# Antibody Fv variants against Glutaredoxin 2

This site on Glutaredoxin 2 poses a problem of mixed chemistry. Nonpolar side chains and exposed strand backbone lie among aspartates, glutamates and arginines on the neighbouring helices and loops. A binder has to cover the greasy surface while finding partners for the polar groups it takes away from water.

Target sequence: MTRITLISRGGCHLCEVAEQTLDRIAPGDWTRVDVDSSVELQRDYDDRVPVILLDGREHGYWRVEEARLLRDLARQPGEPHL

Starting Fv: VH: QVQLVQSGAEVKKPGSSVKVSCKASGGIFELANMHWVRQAPGQGLEYLGYIFSLIDLKNYNEKFKGRVTITADKSTSTAYMELSSLRSEDTAVYYCARDKGPNDAYALAYWGQGTMVTVSS VL: DVVMTQSPLSLPVTLGQPASISCRSSQSVVNSRGNSDLYWFQQRPGQSPRRLIYKASNRDSGVPDRFSGSGSGTDFTLKISRVEAEDVGVYYCMQALYSPFTFGQGTKLEIK

This is the structural model for those sequences.
Amino acid sequence: MTRITLISRGGCHLCEVAEQTLDRIAPGDWTRVDVDSSVELQRDYDDRVPVILLDGREHGYWRVEEARLLRDLARQPGEPHL
Amino acid sequence: QVQLVQSGAEVKKPGSSVKVSCKASGGIFELANMHWVRQAPGQGLEYLGYIFSLIDLKNYNEKFKGRVTITADKSTSTAYMELSSLRSEDTAVYYCARDKGPNDAYALAYWGQGTMVTVSS
Amino acid sequence: DVVMTQSPLSLPVTLGQPASISCRSSQSVVNSRGNSDLYWFQQRPGQSPRRLIYKASNRDSGVPDRFSGSGSGTDFTLKISRVEAEDVGVYYCMQALYSPFTFGQGTKLEIK
């Protein structure tokens, strides 16, 4: 199950760096979405790629914030305890 | 402006299943989480789970132990919540709620009108 | 699950007077950017919930400025500076940092 989405573009240097970073820190746990695959994605993201989403929410853009992403990935589902 | 319109009220027998729909208009459907929340009569709100349909990412409240299934049809901008093995305790109003967008400031910004599901013999 | 505890559960208030609702989480709801993933909702009688406050202290568009949210970490407060008749309803806090999202028990605000 992948929790990470990378909105990316081919031929984009920052996007390639972000993809390499995710391959290193979260191999097999992220999904690439081509920003140019729809007009709606271009409208929302065109000048901000690469955009990193975690659990459907924006985590960052232009670069993968590795330490913060790893901390957020390590969070447990909510546990019942007072 | 996002608007969420849910399917109509249902009366079900124990042991059966119910599938509630939530049609979204406005915004880009697949770019925001769609959540499901329920409220038993006279009770508080209880979270069921969400779908992020861009990549078919789902998360469920484990309390329901696989009884809940959340799906979406991007072509009709409609999310669905199915609850199986119904019991009388599942009698509740079921709401869909949507994030404003992928920005982390916007959780559950828009709410549907609710769908009453009554489970009785 | 993160437990959200509201106090009081029943809040009778005289029109025009202030109201204050407490919400405490069983663990910190501060996200990795330093914001608290804490939200407040109002549910008027017979209606769907409506979001009032996001990220602990930010008022949604169209929400009157008599509503304010404060707090960080584990202790949060919703304040209404002068209660109006249309403020009757149930108020819920919710954390959205940990799965599953969890709500407080609700605070029923009534005019006495």

Binder residues carry the prefix VH or VL, and numbering runs sequentially along each chain instead of following an antibody scheme. All structures and binding changes here are computational predictions, not observations. Each design is built on the baseline, the best variant up to that point, and compared with it.

## 1. VH N33→Y and VH I55→R

One would expect this variant to bind far more weakly than the baseline. In the starting Fv, VH N33 (CDR-H1) hydrogen-bonds to the backbone of target D55, and VH I55 (CDR-H2) rests against target T5 and T31. The variant cannot be placed reliably, so its contacts are unknown. Either larger side chain could crowd the site, and neither is kept.

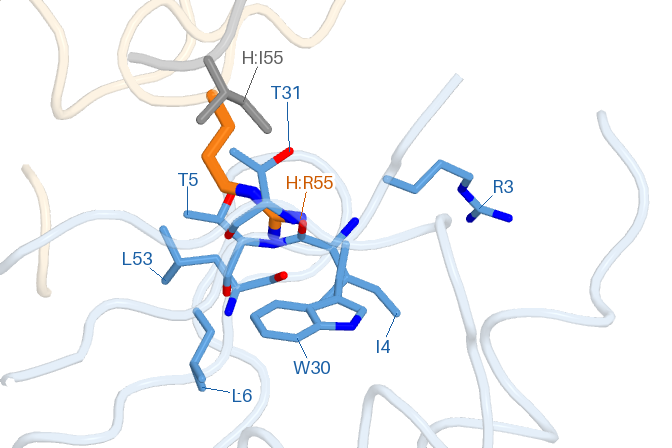
VH I55→R overlaid on the baseline pose near target R3, T5 and T31, with the old side chain gray, the new one orange and target residues blue. Throughout, dashed lines are the polar contacts of just the one model drawn; some don't hold up in repeat predictions, and the text doesn't count them.

## 2. VH Y50→F and VH F52→L

This CDR-H2 pair gives a large predicted loss of affinity and is dropped. VH Y50 only grazes target D55, whereas VH F52 lies against target L53 and G56. Leucine may cover that patch less well than a flat ring, but there is no dependable structure, and the missing tyrosine hydroxyl could also matter.

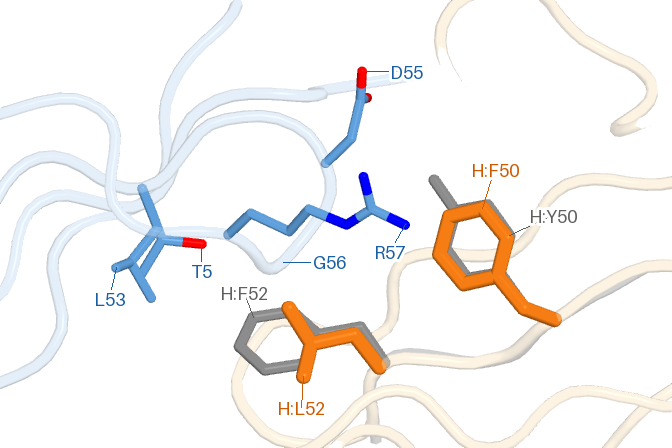
VH Y50→F and VH F52→L laid onto the baseline pose beside target L53, D55 and G56.

## 3. VH L54→P and VL R33→W

With these substitutions, affinity is predicted to decrease, so the baseline stands. VH L54 (CDR-H2) touches target V33. VL R33 (CDR-L1) hydrogen-bonds to the backbone of target H59 and lies against target R68 despite their like charges. The variant's binding mode is uncertain: proline may distort its loop, or tryptophan may fit the polar site poorly.

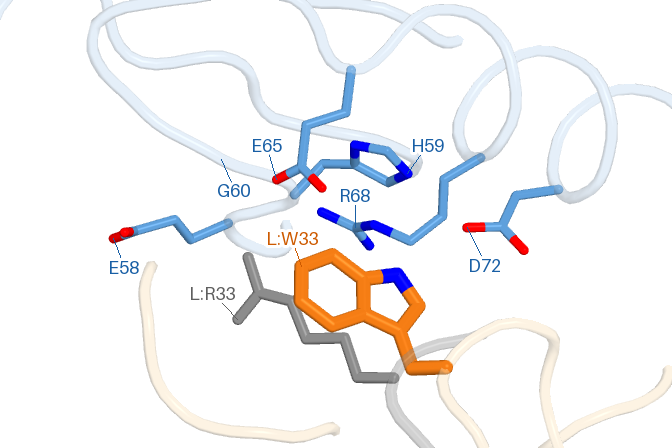
VL R33→W overlaid on the baseline pose near target H59, E65 and R68.

## 4. VH N33→P and VH L57→E

The computed binding outlook is strongly negative, and both substitutions are set aside. Proline lacks the side-chain amide that links VH N33 to the backbone of target D55. VH L57 (CDR-H2) nestles against target M1, R3 and D55, where glutamate would meet an acid as well as a base. Either could be costly, though no trustworthy pose is available to check.

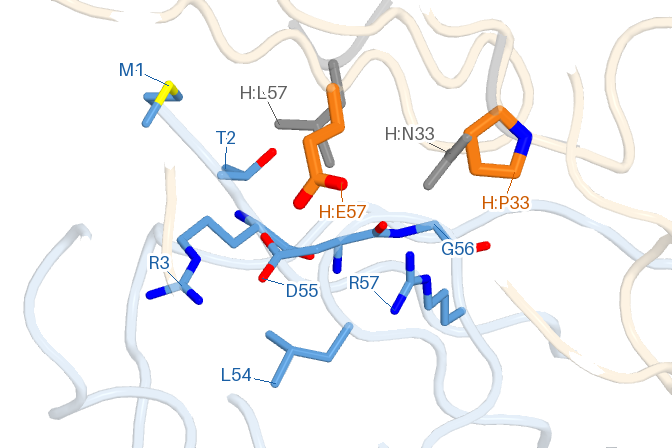
VH N33→P and VH L57→E superimposed on the baseline pose with target M1, R3 and D55.

## 5. VL S32→M

With methionine installed, the Fv is predicted to be a far poorer binder. VL S32 (CDR-L1) hydrogen-bonds to target R68 and D72 on a helix and sits snugly against that arginine. The variant has no well-defined pose, but this lone substitution suggests that a small hydroxyl suits the spot better than a long nonpolar chain. Serine stays.

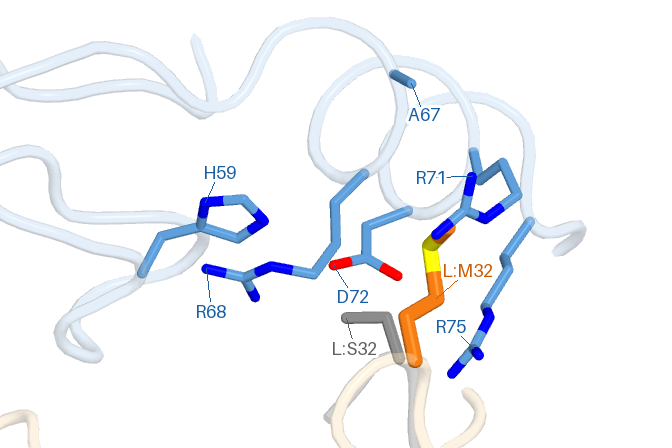
VL S32→M laid onto the baseline pose beside target R68, R71 and D72.

## 6. VH L57→E and VL D37→Y

Much weaker binding than the baseline's is expected, and the pair is not kept. VH L57 again gives up the nonpolar side chain that meets target M1, R3 and D55, while VL D37 (CDR-L1) has no consistent contact in this baseline. The new contacts cannot be assigned. The glutamate shared with design 4 is suspect, but neither design isolates it.

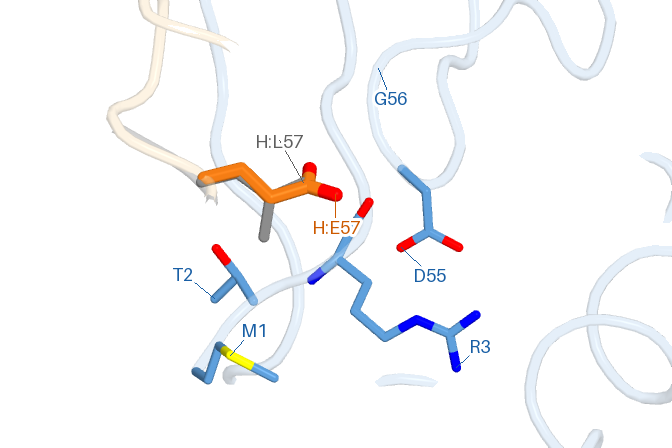
VH L57→E overlaid on the baseline pose near target M1, R3 and D55.

## 7. VH L54→W and VH D99→E

This variant comes out about level in predicted affinity, leaving the baseline unchanged. VH W54 keeps the contact with target V33 and adds target T5. In CDR-H3, the acid at VH 99 goes from brushing target R57 to brushing target G56.

Elsewhere, VH L31, VH I55 and VH N103 gain contacts with target V33, R3 and R48, respectively. However, VH N33 loses its bond to target D55, VH F52 leaves target L53, and VH I55 leaves target T31. The gains and losses plausibly cancel.

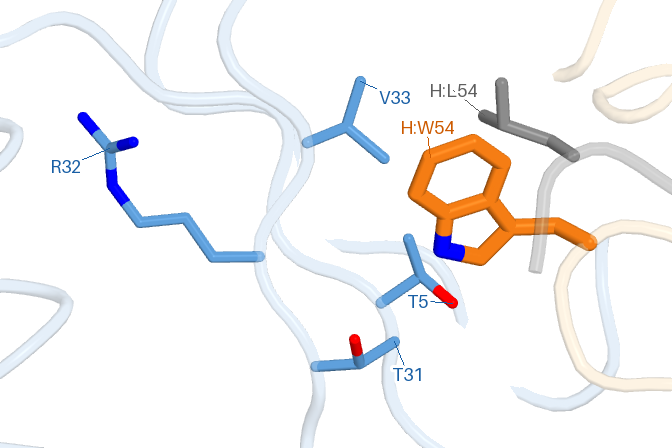
VH L54→W with target T5, T31 and V33.

## 8. VH E30→S and VL A96→Y

When both are made, modelled affinity increases, and this design becomes the baseline. VL A96 (CDR-L3) hydrogen-bonds to target R57 through its backbone. Tyrosine preserves that bond and also packs against the arginine, a partner well suited to aromatic rings. VH 30 (CDR-H1) has no lasting contact before or after. The ring is the more visible explanation, although removing a negative charge could contribute.

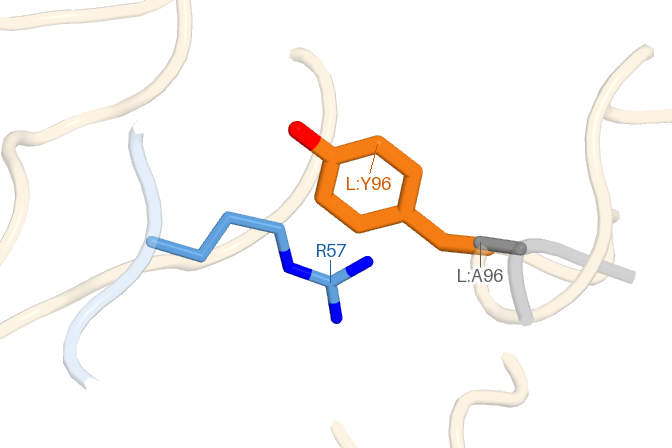
VL A96→Y beside target R57.

## 9. VL D37→L

The predicted outlook for binding is negative. In the current baseline, VL D37 forms a salt bridge with target R57, which leucine merely skims. The bond from VH N33 to the backbone of target D55 also disappears. The arginine appears to benefit from a countercharge, and aspartate is retained.

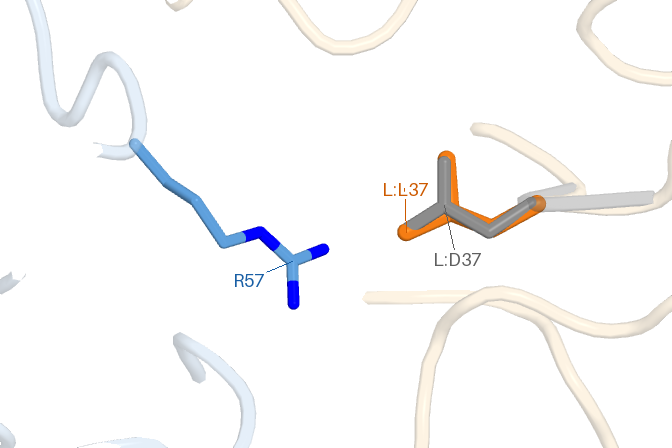
VL D37→L beside target R57, with the baseline binder laid onto the new pose.

## 10. VH N33→E and VL Y96→L

Carrying this pair, the Fv is expected to be a much weaker binder, so neither substitution goes forward. Glutamate cannot donate a hydrogen bond as VH N33 can, and it would bring negative charge toward target D55. Leucine removes the VL ring that lies against target R57. Without a credible pose, both explanations remain tentative.

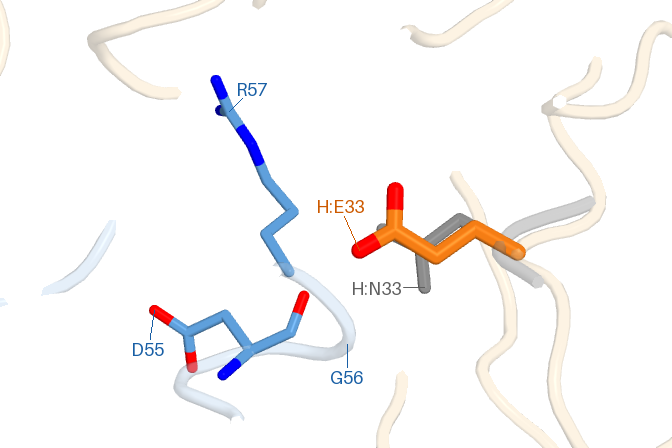
VH N33→E superimposed on the baseline pose near target D55, G56 and R57.

## 11. VL S32→Y and VL R33→A

One would expect weaker binding from this variant, and the baseline holds. VL Y32 trades serine's hydrogen bonds to target R68 and D72 for one to target E58 and a backbone pairing with target H81. It also spreads over target H59, G60, R68, H81 and L82. VL A33 loses all of arginine's contacts, including the bond to the target H59 backbone and a salt bridge to target E65 present in this baseline.

The pose shifts: VH N33 switches its bond from target D55 to G56, VH L54 moves from target V33 to T5, and VH F52 leaves target L53. The tyrosine's broad contact apparently does not repay what is lost.

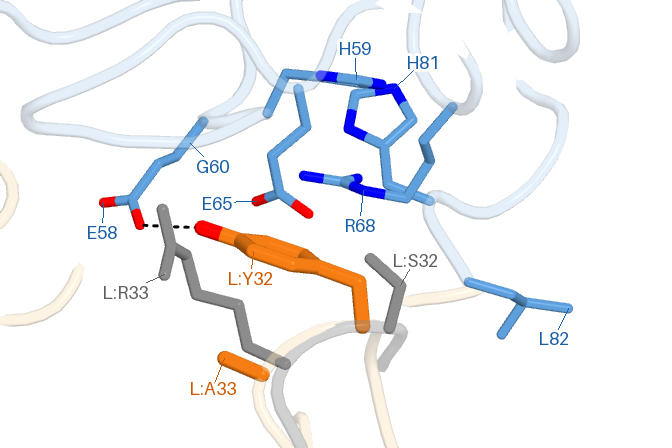
VL S32→Y and VL R33→A with target E58, H59, E65, R68 and H81, the baseline binder laid onto the new pose.

## 12. VL Y96→G

Glycine brings a predicted loss of affinity and is not adopted. The backbone hydrogen bond to target R57 survives, but the side-chain packing is gone. This supports a contribution from the tyrosine itself, though glycine may also loosen CDR-L3.

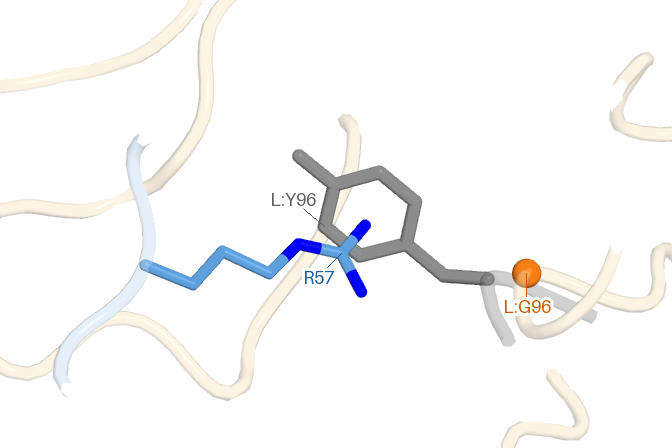
VL Y96→G next to target R57.

## 13. VL Y98→P and VL S99→R

With these CDR-L3 substitutions, computed affinity falls sharply, and both are discarded. In the baseline, VL Y98 leans on target R75 and P80, and VL S99 makes a backbone-to-backbone hydrogen bond with target G78. The variant's placement is unresolved. Proline could reshape the loop while removing the aromatic ring, and arginine adds positive charge near an already basic surface.

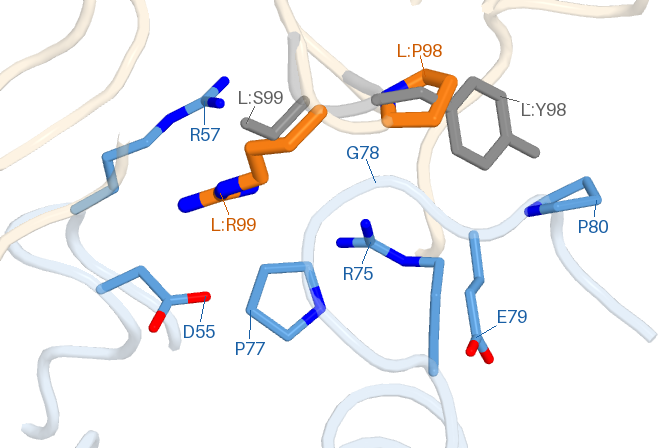
VL Y98→P and VL S99→R overlaid on the baseline pose near target R75, G78 and P80.

## 14. VH I28→S

The modelled binding outlook is strongly positive, making this the new baseline. VH I28 (CDR-H1) presses a hydrocarbon side chain against target E40. Serine keeps that contact and adds hydrogen bonds to target R43 and D44, while VH N33 gains contact with target G56. A small hydroxyl probably suits this charged stretch because it can both donate and accept hydrogen bonds.

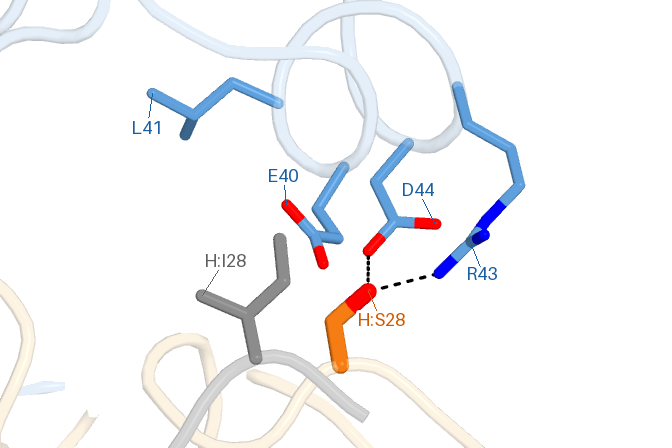
VH I28→S with target E40, R43 and D44.

## 15. VL L97→I

With isoleucine in place, the Fv is predicted to be a roughly equivalent binder. VL L97 (CDR-L3) has no persistent contact in this baseline, whereas isoleucine touches target R75. Leucine reaches the same arginine in the starting structure, so the contact seems open to either isomer. Leucine stays.

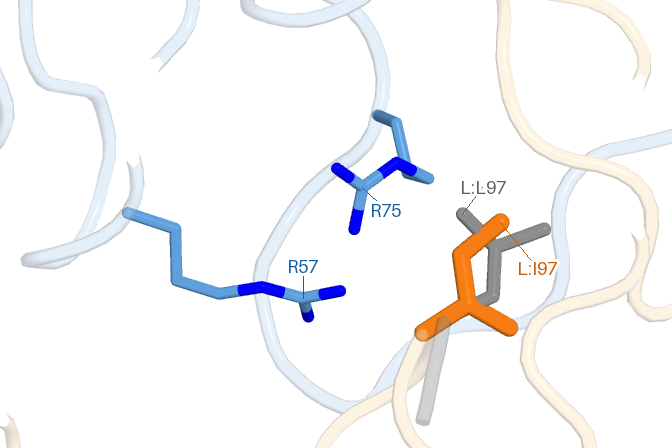
VL L97→I with target R57 and R75.

## 16. VH I55→W and VL R33→S

This variant is expected to bind far more weakly than the baseline and is dropped. VH I55 touches target T5 and T31. Tryptophan instead lies across target T2, R3, I4, T5 and D55, bonding to the backbone of target T2. VL S33 hydrogen-bonds to target R68 but gives up arginine's links to target H59 and E65.

The Fv shifts, gaining backbone hydrogen bonds from VH S28 to target D44 and from VH N103 to target E58. It loses the VH N33 bond to target D55 and CDR-H1 packing against target E40 and D44. Tryptophan's bulk, the missing arginine or both may be responsible.

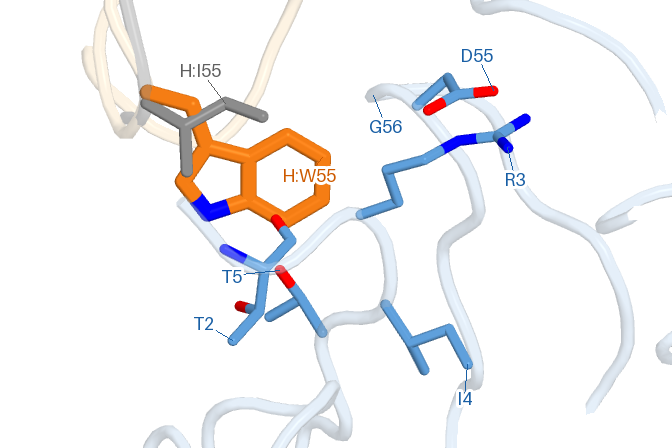
VH I55→W with target T2, R3, T5 and D55, the baseline binder laid onto the new pose.

## 17. VL Y96→H

Histidine gives a large predicted loss of affinity, so tyrosine remains. It keeps both the backbone bond and the packing with target R57, and even adds a hydrogen bond to it. The only contact lost is between VH N33 and target G56. These contacts do not explain so large a change.

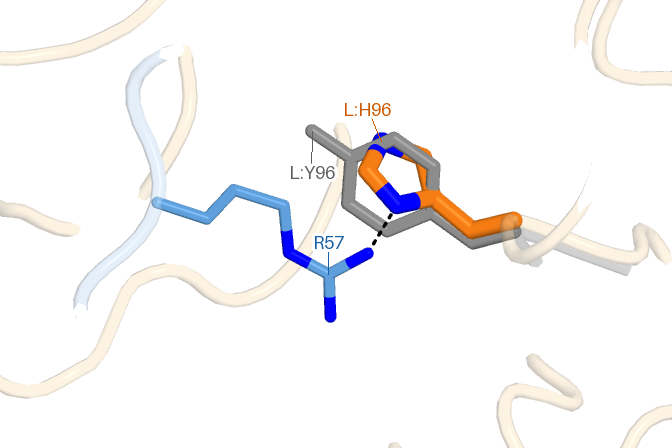
VL Y96→H alongside target R57.

## 18. VH I55→V and VL N31→D

When these two are combined, affinity is predicted to increase, and both are carried forward. VH V55 keeps the contact with target T31 but lets go of target T5, while nearby VH L57 gains contact with target R3. VL K55 (CDR-L2) comes close to the like-charged target R57. VL 31 (CDR-L1) has no stable contact as either residue.

Valine may let CDR-H2 settle differently, or aspartate may complement the target's arginines from a distance. The contacts do not decide between these readings.

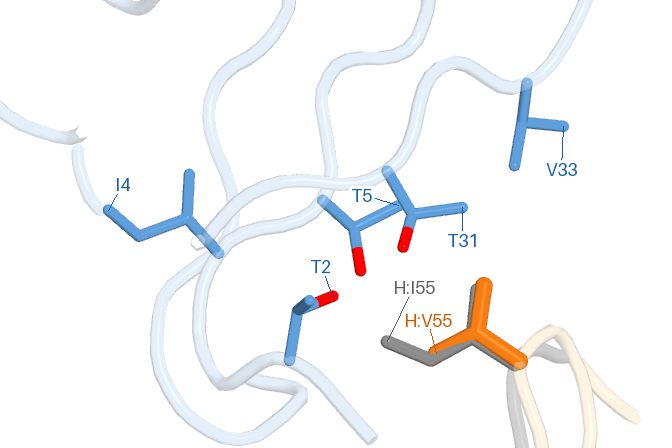
VH I55→V with target T5, T31 and V33.

## The resulting Fv

Design 18 is the best overall, with far better predicted binding than the start. It carries VH I28→S, VH E30→S, VH I55→V, VL N31→D and VL A96→Y.

Final Fv: VH: QVQLVQSGAEVKKPGSSVKVSCKASGGSFSLANMHWVRQAPGQGLEYLGYIFSLVDLKNYNEKFKGRVTITADKSTSTAYMELSSLRSEDTAVYYCARDKGPNDAYALAYWGQGTMVTVSS VL: DVVMTQSPLSLPVTLGQPASISCRSSQSVVDSRGNSDLYWFQQRPGQSPRRLIYKASNRDSGVPDRFSGSGSGTDFTLKISRVEAEDVGVYYCMQYLYSPFTFGQGTKLEIK

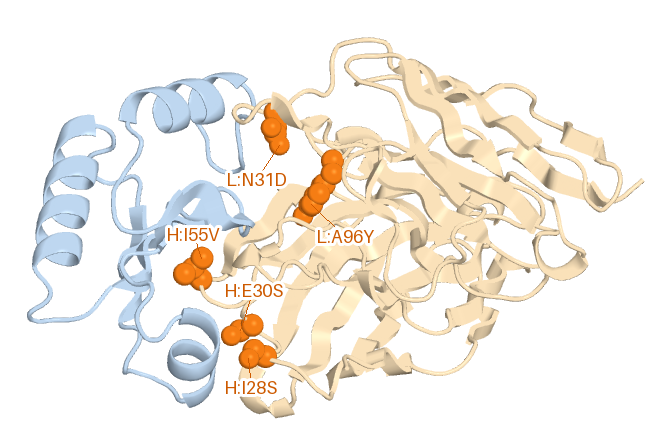
The whole final complex, with the target pale blue, the binder pale orange and side chains that differ from the start as orange spheres.

## What the predictions favor for this target

Against the charged helices, the predictions favor small hydroxyl side chains: serine at VL 32 for target R68 and D72, and serine at VH 28 beside target E40. The hydrogen bonds that VH S28 makes in design 14 do not persist in the final structure, so its small size or polarity may matter as much. Around target R57, they favor tyrosine at VL 96 for packing and aspartate at VL 37 for a salt bridge. Single substitutions support all four choices.

Evidence elsewhere comes mostly from contacts and paired substitutions. It favors a nonpolar CDR-H2 face, with VH F52 over target L53 and G56, supported by VH L54, a compact VH V55 and VH L57. It also favors VH N33 bonded to the target D55 backbone, VL R33 reaching target H59 and E65, and VL Y98 against target R75. In CDR-H3, VH P102 pairs with the backbone of target E58 and VH N103 bonds to target R48, though neither is varied.

The predictions disfavor methionine at VL 32, leucine at VL 37, and glycine or histidine at VL 96. Pairs that introduce proline into a contact loop, put charge at VH 55 or VH 57, or replace VH N33 or VL R33 also fare poorly. Extra contacts alone are an unreliable guide, since both designs in which a bulky aromatic spreads over the target and the pose shifts are predicted to bind more weakly.